Nanobody design against a TetR/AcrR family regulator

The target is a TetR/AcrR family transcriptional regulator from Bacillota.

Target sequence: MPRFSAGEREIIRQRLMREGERLFAAFGVKKVTVDEIVRATGIAKGTFYTFYPSKEHLYLDIAGNLQLQMWRDMDAFLKEHRALPPRALCKGCFLWMFDELQRYPMLRQADGETADYLYRKLPPEAIEAHTQDDRRELAKLEEFGIRFACGPEIATKALQTLAVAFLNLQQEEADSRQAVMEIILDGVLKELIVDEDH

Starting nanobody, numbered sequentially: EVQLVESGGGLVQPGGSLRLSCAASGFDISFYAMSWVRQAPGKGLEWVSYISPFSDMTNYADSVKGRFTISRDNSKNTLYLQMNSLRAEDTASYYCARHSLFFFGFAVWGQGTLVTVSS

A model of the two together, with the target as the first chain:
Amino acid sequence: MPRFSAGEREIIRQRLMREGERLFAAFGVKKVTVDEIVRATGIAKGTFYTFYPSKEHLYLDIAGNLQLQMWRDMDAFLKEHRALPPRALCKGCFLWMFDELQRYPMLRQADGETADYLYRKLPPEAIEAHTQDDRRELAKLEEFGIRFACGPEIATKALQTLAVAFLNLQQEEADSRQAVMEIILDGVLKELIVDEDH
Amino acid sequence: EVQLVESGGGLVQPGGSLRLSCAASGFDISFYAMSWVRQAPGKGLEWVSYISPFSDMTNYADSVKGRFTISRDNSKNTLYLQMNSLRAEDTASYYCARHSLFFFGFAVWGQGTLVTVSS
């Protein structure tokens, strides 16, 4: 007989997700301990391990949920602004997504050091950055009139490289960061996206 | 080689049921959040359902809540979508998708399986 009902386990899982997100956002996955998580959640350490093998597994569950929400937010943004010319739409979406990272401090804090740490905890195939299979995501953008001058593999790699570069700008002053991002986006998107209105 | 292969689509009457399968190879699904996403004819992609990598926490689009159930069998490396009380509006190509670990969106997609709900 389980110690907790299905309903009680769901309540505990939601608390783990909430308190884990708060702690990981404040201190990063490397520094947070299971002891801190269970204290914040109000459960025994043994109970934590009935849900997750490690804090890294909890981190991945939380990150997946937040990334799903960001994808849905992006979809809503594209639908709301679909009248914009393709380069302006893509630029606006990119800038808007980086502003949205303020709503997701755990994801904003994630960096290459976080990725390297998690690489050691996961099989090599889990760390795969991009494949040709990302073409479905680009097809979503094409639905909104965003057409790429290059193949989808190159476009994906270019956008991913740009996203990493912008994460490195987070420590800059907000006005300077915005100006740098707009210069880089204008240059890159001029080459990357077909603009038939000009 | 990372691959997702969906199966189980077909023609079904309104009110009927289907179970979709997604066989994964080249990676272990127990480490990834997985989703089902669908595309109706002439429409855009619509997220349908999500399952977390470890706790099997699930989420559903409002249009399918109470009718669809996502699950997986990690020992078979297979994701499932049980679809009940099917409606004409559920007609679409259904894709399973692997979430990215470090960026938003879906890194790996299947080729899809067609579900047609018609009397």
């Amino acid at each position: 007989m389980p110690r907790f009902s299905a309903g009680e386990r769901e309540i505990i899982r939601q608390r783990l997700m909430r308190e884990g997100e708060r702690l990981f956002a404040a201190f990063g996955v490397k520094k947070v301990t299971v002891d801190e998580i269970v204290r914040a959640t109000g459960i025994a350490k043994g109970t934590f391990y009935t849900f997750y093998p490690s804090k890294e597994h909890l981190y991945l569950d939380i990150a997946g949920n937040l990334q799903l929400q960001m994808w849905r937010d992006m979809d809503a943004f594209l639908k709301e602004h679909r009248a914009l010319p393709p380069r302006a739409l893509c630029k606006g979406c990119f800038l808007w997504m980086f502003d949205e990272l303020q709503r997701y401090p755990m994801l904003r804090q994630a960096d290459g050091e976080t990725a390297d740490y998690l690489y050691r905890k996961l099989p090599p195939e889990a760390i795969e950055a991009h494949t040709q299979d990302d073409r479905r995501e680009l097809a979503k953008l094409e639905e909104f009139g965003i057409r790429f001058a290059c193949g989808p593999e190159i476009a994906t790699k270019a956008l991913q490289t740009l996203a990493v570069a912008f994460l490195n700008l987070q420590q800059e002053e907000a006005d300077s960061r915005q100006a740098v991002m707009e210069i880089i986006l204008d240059g890159v998107l001029k080459e990357l996206i077909v603009d038939e209105d000009h | 080689e990372v691959q997702l292969v969906e199966s189980g689509g077909g023609l079904v009457q309104p009110g009927g049921s289907l179970r979709l399968s997604c066989a994964a190879s080249g990676f272990d699904i127990s480490f990834y959040a997985m989703s089902w996403v669908r595309q109706a004819p002439g429409k855009g992609l619509e997220w349908v359902s999500y399952i977390s990598p470890f706790s099997d926490m699930t989420n559903y689009a409002d249009s399918v809540k109470g009718r669809f159930t996502i699950s997986r069998d990690n020992s078979k490396n297979t994701l499932y979508l049980q679809m009940n009380s099917l409606r004409a509006e559920d007609t679409a190509s259904y894709y399973c998708a692997r979430h990215s670990l470090f960026f938003f969106g879906f890194a790996v997609w299947g080729q899809g399986t067609l579900v047609t709900v018609s009397s």

Every structure and binding effect described here is a computational prediction, not a measurement.

The first step combined Asp28Thr and Phe31Leu in CDR1 with Met57Tyr in CDR2, and computed binding went up. Tyr57 kept methionine's packing against the target's Arg13 and Met17 and added Gln14 and Asn65, plausibly because a ring covers more surface. Position 31 moved from the target's Leu122 and Pro123 to Glu125 and Ala126, while Thr28 made no lasting contact. All three changes entered the baseline, the best design so far.

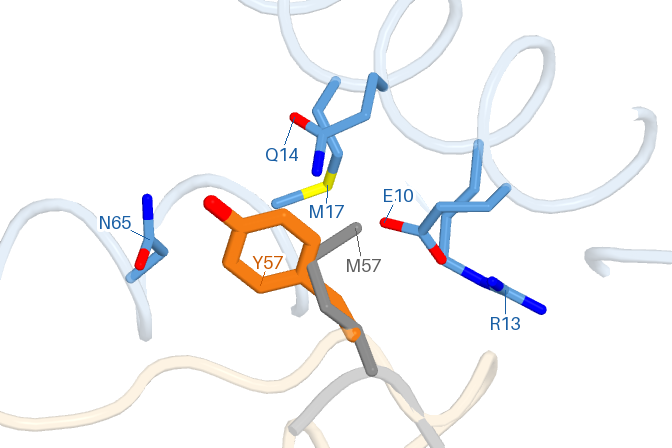
Met57Tyr with the target's Arg13, Gln14, Met17 and Asn65, showing the old side chain in gray, the new in orange and target residues in blue. The close-ups each come from a single predicted structure, whose polar contacts are dashed; the discussion ignores those that don't recur across predictions.

With Ala33Asn in CDR1 and Pro53Ala in CDR2, the modelled interface improved. Pro53 had rested against the target's Asp61, whereas Ala53 hydrogen-bonded to it through the backbone. Proline lacks a backbone NH, so supplying one may have helped. Asn33 only grazed the target's Asp61 and Gly64. Both changes were kept.

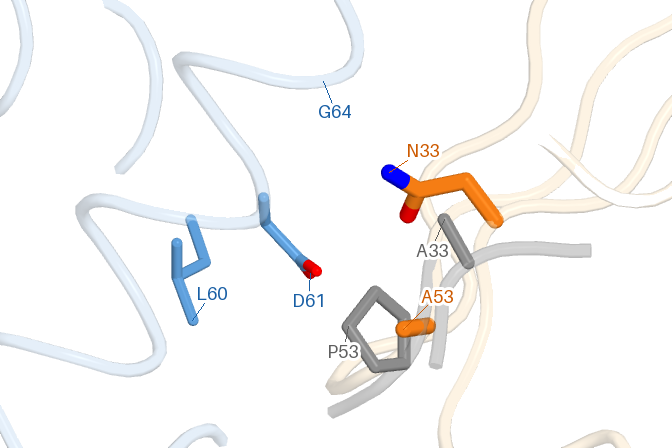
Pro53Ala and Ala33Asn with the target's Leu60, Asp61 and Gly64.

Step three paired Phe54Leu in CDR2 with Arg98Leu in CDR3, and predicted binding was far weaker. Phe54 had lain against the target's Tyr52, His57, Leu60 and Asp61, and Arg98 had formed a salt bridge with its Asp133. Losing the ring or the charge could have mattered, but the variant could not be placed reliably. The baseline stayed.

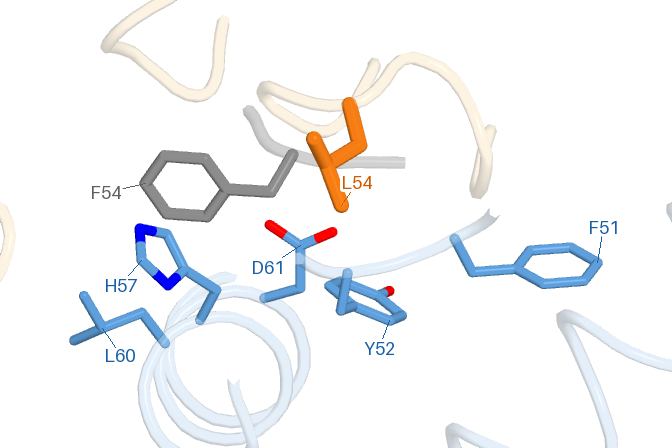
Phe54Leu laid onto the earlier pose, with the target's Phe51, Tyr52, His57, Leu60 and Asp61.

Next came Asn59Asp in CDR2 and His99Asn in CDR3. Computed binding went down sharply, leaving no trustworthy pose, and both were dropped. Asn59 had hydrogen-bonded to the target's Asn65, and aspartate cannot donate such a bond. Asparagine may also have been too small to replace His99 against the target's Leu68.

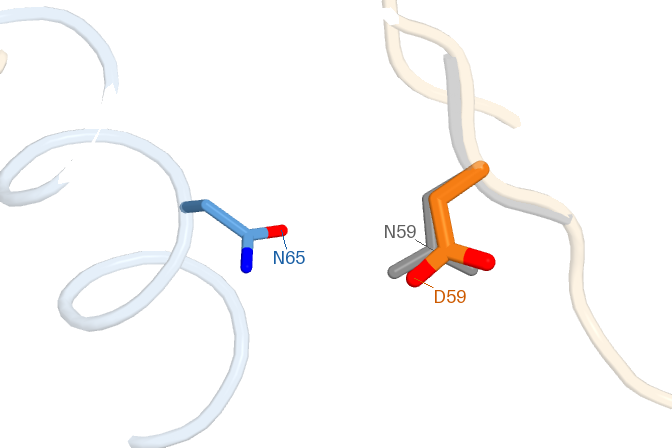
Asn59Asp laid onto the earlier pose, with the target's Asn65.

After Phe54Asp in CDR2 plus Phe104Tyr and Gly105Leu in CDR3, the modelled interface deteriorated badly. With no convincing pose, the causes can only be inferred. Asp54 would put a negative charge near the target's Asp61, Tyr104 would add a hydroxyl where phenylalanine met its Met97, and Leu105 would add bulk where glycine skimmed its Trp71 and Glu137. None was kept.

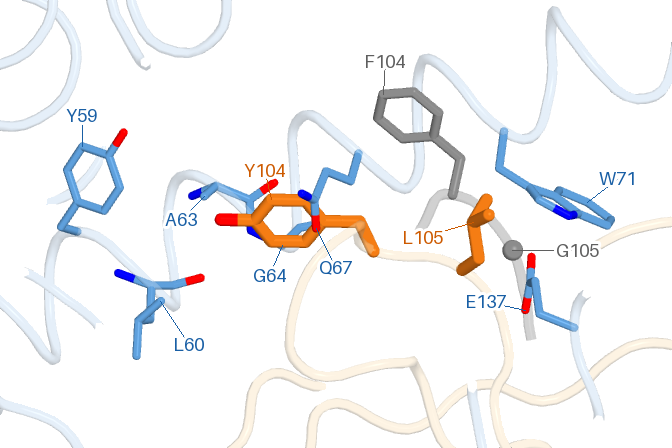
Phe104Tyr and Gly105Leu laid onto the earlier pose, with target residues including Leu60, Gln67, Trp71 and Glu137.

Phe54Ala in CDR2 with Ser100Arg in CDR3 made predicted binding much weaker, and the baseline held. Alanine removed the ring at 54. Ser100 had lightly touched the target's Gln67, His130, Asp134 and Glu137, so arginine might have suited the nearby acids yet been too large. No reliable complex emerged to settle this.

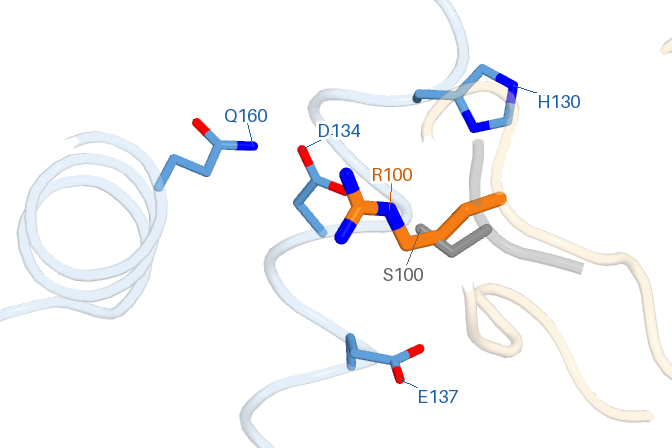
Ser100Arg laid onto the earlier pose, with the target's His130, Asp134, Glu137 and Gln160.

In step seven, Phe54Ile and Asp56Asn in CDR2 joined Phe106Pro in CDR3, and computed binding went down. The nanobody shifted. Ile54 still met the target's Tyr52, His57 and Leu60 but lost both packing and the backbone hydrogen bond with Asp61, suggesting that a branched side chain fitted less well. Pro106 still touched the target's Trp71, Asn56 had no stable partner, and the binder's Tyr50 lost its contacts with Asn65. The set was discarded.

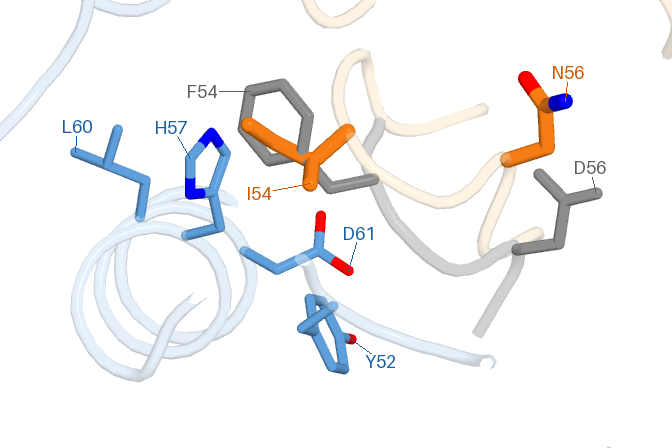
Phe54Ile and Asp56Asn with the target's Tyr52, His57, Leu60 and Asp61.

Asn33Ser in CDR1, Tyr57Val in CDR2 and Arg98Lys in CDR3 together gave stronger predicted binding. The local contacts do not explain it: Ser33 had no lasting partner, Val57 retained the target's Arg13 and Met17 but lost Asn65, and Lys98 gave up the Asp133 salt bridge. CDR3 may have settled better, since Phe102 gained packing with the target's Leu118, Phe104 with Met74, and Phe106 a backbone hydrogen bond to Glu137. This became the baseline.

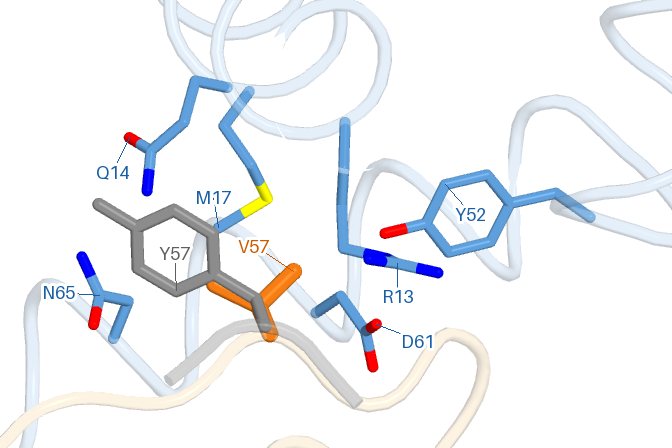
Tyr57Val with target residues including Arg13, Gln14, Met17 and Asn65.

The following step introduced Ser30Asp in CDR1, Ala53Met in CDR2 and Phe102Pro in CDR3. Computed binding went down steeply, with no dependable pose, and all were rejected. Phe102 had packed against the target's Leu60, Ala115 and Leu118 and made a backbone hydrogen bond to Gln67. Proline would remove the ring and constrain the loop, while Met53 might crowd the target's Asp61. Ser30 had made no regular contact.

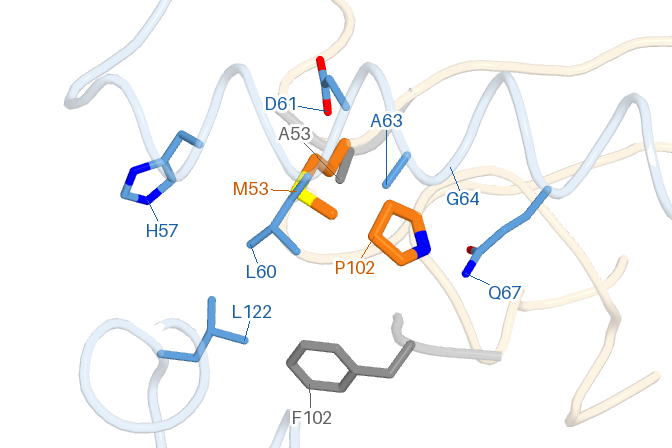
Phe102Pro and Ala53Met laid onto the earlier pose, with target residues including Leu60, Asp61 and Gln67.

Step ten made Tyr32Phe in CDR1 and Val57Tyr in CDR2, and the modelled interface improved. Phe32 packed against the target's Ala126, which tyrosine had only brushed, a reasonable match between nonpolar groups. Tyr57 regained the target's Asn65 alongside Arg13 and Met17, hinting that valine had been tolerated in step eight rather than preferred. Both changes were carried forward.

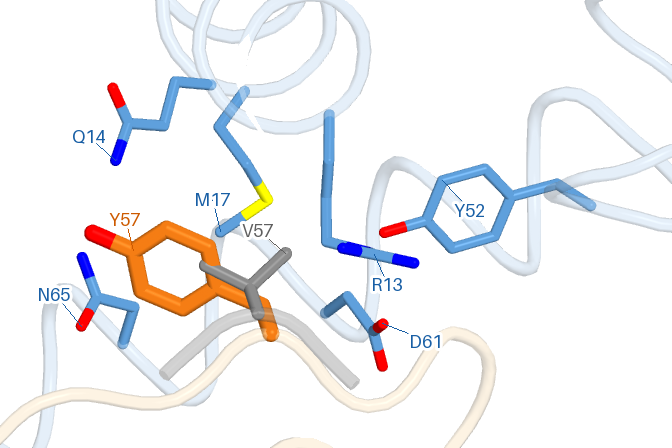
Val57Tyr with target residues including Arg13, Gln14, Met17 and Asn65.

Three CDR3 changes, Ser100Thr, Phe104Leu and Val108Leu, left predicted binding weaker. Phe104 had nestled among the target's Met70, Trp71, Met74 and Met97, whereas leucine only grazed Trp71, probably underfilling that hydrophobic patch. Positions 100 and 108 made little contact before or after. The binder's Phe102 also lost the target's Leu60 and Leu118, and Phe103 lost His130. The baseline stood.

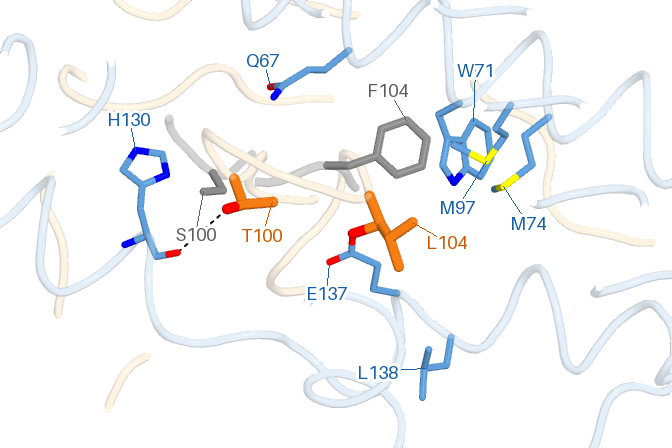
Phe104Leu and Ser100Thr with target residues including Trp71, Met74, Met97 and His130.

When Ser55Tyr and Tyr57Leu in CDR2 accompanied Phe102Tyr in CDR3, the modelled interface deteriorated severely and no credible pose remained. Ser55 had hydrogen-bonded with the target's Arg13, Phe51 and Asp61, in a turn that may lack room for tyrosine. Leu57 gave up a ring, and Tyr102 would bring a hydroxyl to the largely nonpolar patch of the target's Leu60, Ala115, Leu118 and Tyr119. Nothing was retained.

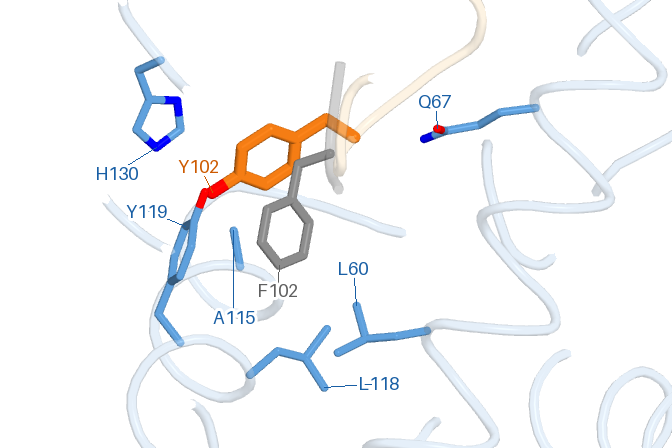
Phe102Tyr laid onto the earlier pose, with target residues including Leu60, Ala115, Leu118 and Tyr119.

Ser52Ala in CDR2 and Leu101Gly in CDR3 sent computed binding far down. Ala52 still touched the target's Asp61 but lacked serine's hydroxyl to hydrogen-bond with it. Leu101 had made only glancing contacts, though glycine may have loosened the loop. The pose shifted, and the binder's Leu31, Phe32 and Tyr50 lost packing with the target's Pro123, Ala126 and Gly64, respectively. The pair was dropped.

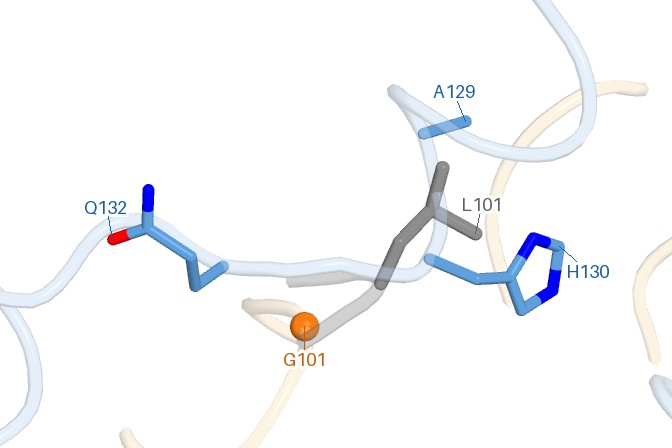
Leu101Gly, with the old binder laid onto the new pose, beside the target's Ala129, His130 and Gln132.

With Gly26Ser in CDR1 and Tyr57Phe in CDR2, predicted binding was weaker, so the baseline stayed. Position 26 had no lasting target contact either way. Phe57 kept the target's Arg13, Met17 and Asn65 and added Gln14, so the contacts offer no explanation.

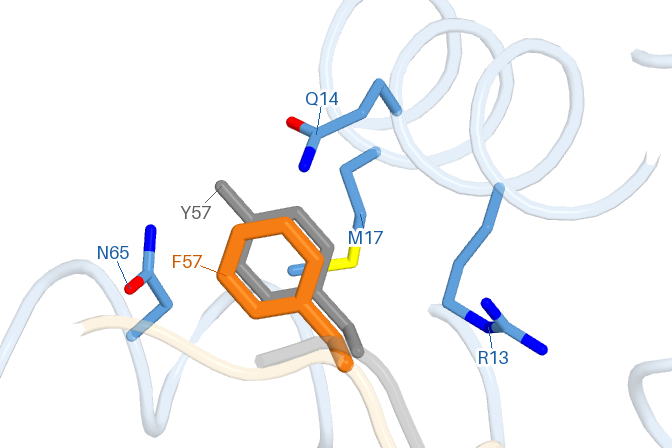
Tyr57Phe with the target's Arg13, Gln14, Met17 and Asn65.

Tyr57Phe was then paired with Phe27Leu in CDR1, and computed binding went down. Phe57 touched the same residues as in the previous step, and position 27 remained without steady contact. New polar contacts, including a salt bridge from Lys98 to the target's Asp133, came as Phe102 lost the target's Leu60 and Ala115. The two results suggest that tyrosine's hydroxyl suits the partly polar surroundings of position 57, though neither isolated it. Both changes were discarded.

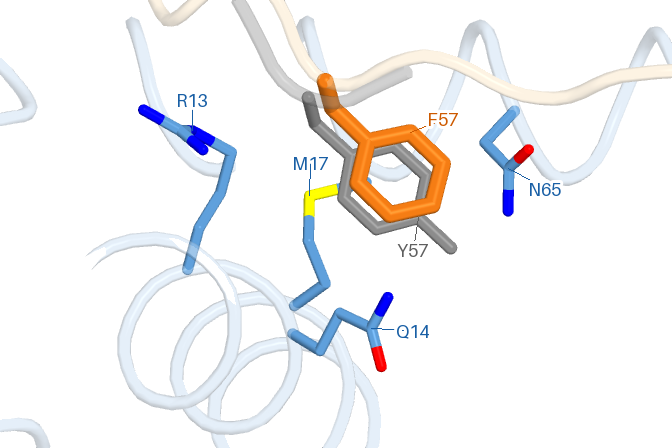
Tyr57Phe beside the target's Arg13, Gln14, Met17 and Asn65.

Step sixteen brought Phe32Leu in CDR1, Tyr50His in CDR2 and Phe102His in CDR3. Predicted binding was far weaker, with no reliable placement, and the baseline held. Tyr50 had hydrogen-bonded to the backbone of the target's Gly64 and Asn65 and packed against Leu68, a reach that histidine probably could not match. His102 would be more polar against the target's leucines, and Leu32 might cover its Ala126 less well.

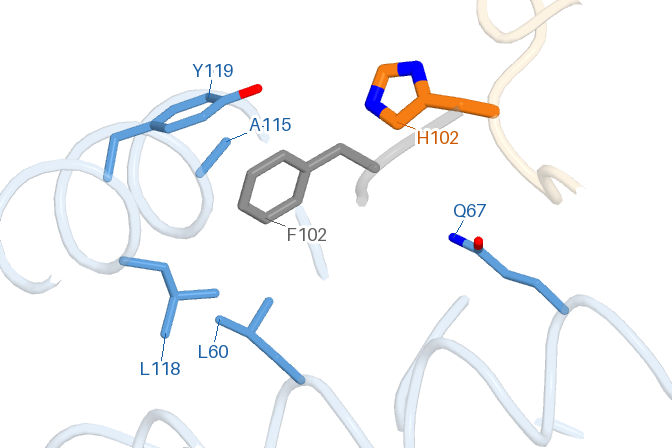
Phe102His laid onto the earlier pose, with the target's Leu60, Gln67, Ala115, Leu118 and Tyr119.

The best design came from step ten and carried Asp28Thr, Phe31Leu, Tyr32Phe, Ala33Ser, Pro53Ala, Met57Tyr and Arg98Lys. Its interface was modelled with confidence, and its predicted binding was far stronger than at the start.

Final sequence: EVQLVESGGGLVQPGGSLRLSCAASGFTISLFSMSWVRQAPGKGLEWVSYISAFSDYTNYADSVKGRFTISRDNSKNTLYLQMNSLRAEDTASYYCAKHSLFFFGFAVWGQGTLVTVSS

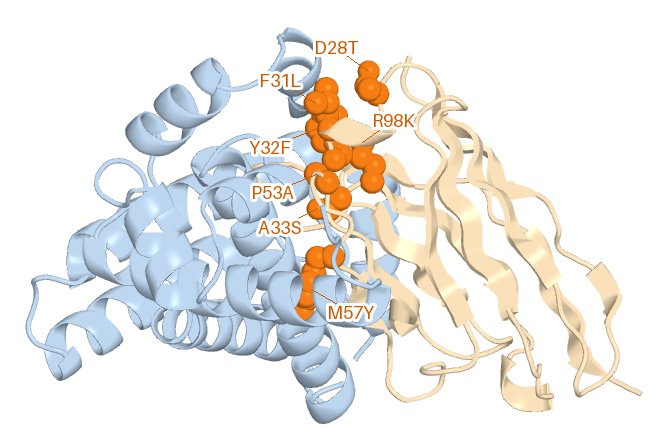
The final complex, with the target pale blue, the binder pale orange and side chains differing from the start as orange spheres.

Although no change was tested alone, the predictions favor phenylalanine at three binder positions: 54 against the target's Tyr52, His57 and Leu60, 102 against its Leu60, Ala115, Leu118 and Tyr119, and 104 among its methionines and Trp71. Around the target's Asp61, they favor small CDR2 residues that hydrogen-bond, with Ser52 using its side chain and Ala53 and Ser55 their backbones. They also favor Tyr50 along the target's Gly64 to Leu68, Tyr57 by its Arg13, Met17 and Asn65, and nonpolar Leu31 and Phe32 over its Ala126. The salt bridge from position 98 appeared dispensable. The modelled results argue against shrinking the three phenylalanines or making them polar, adding bulk at 53 or 55, removing the hydroxyl at 52 or 57, and putting glycine or proline into CDR3.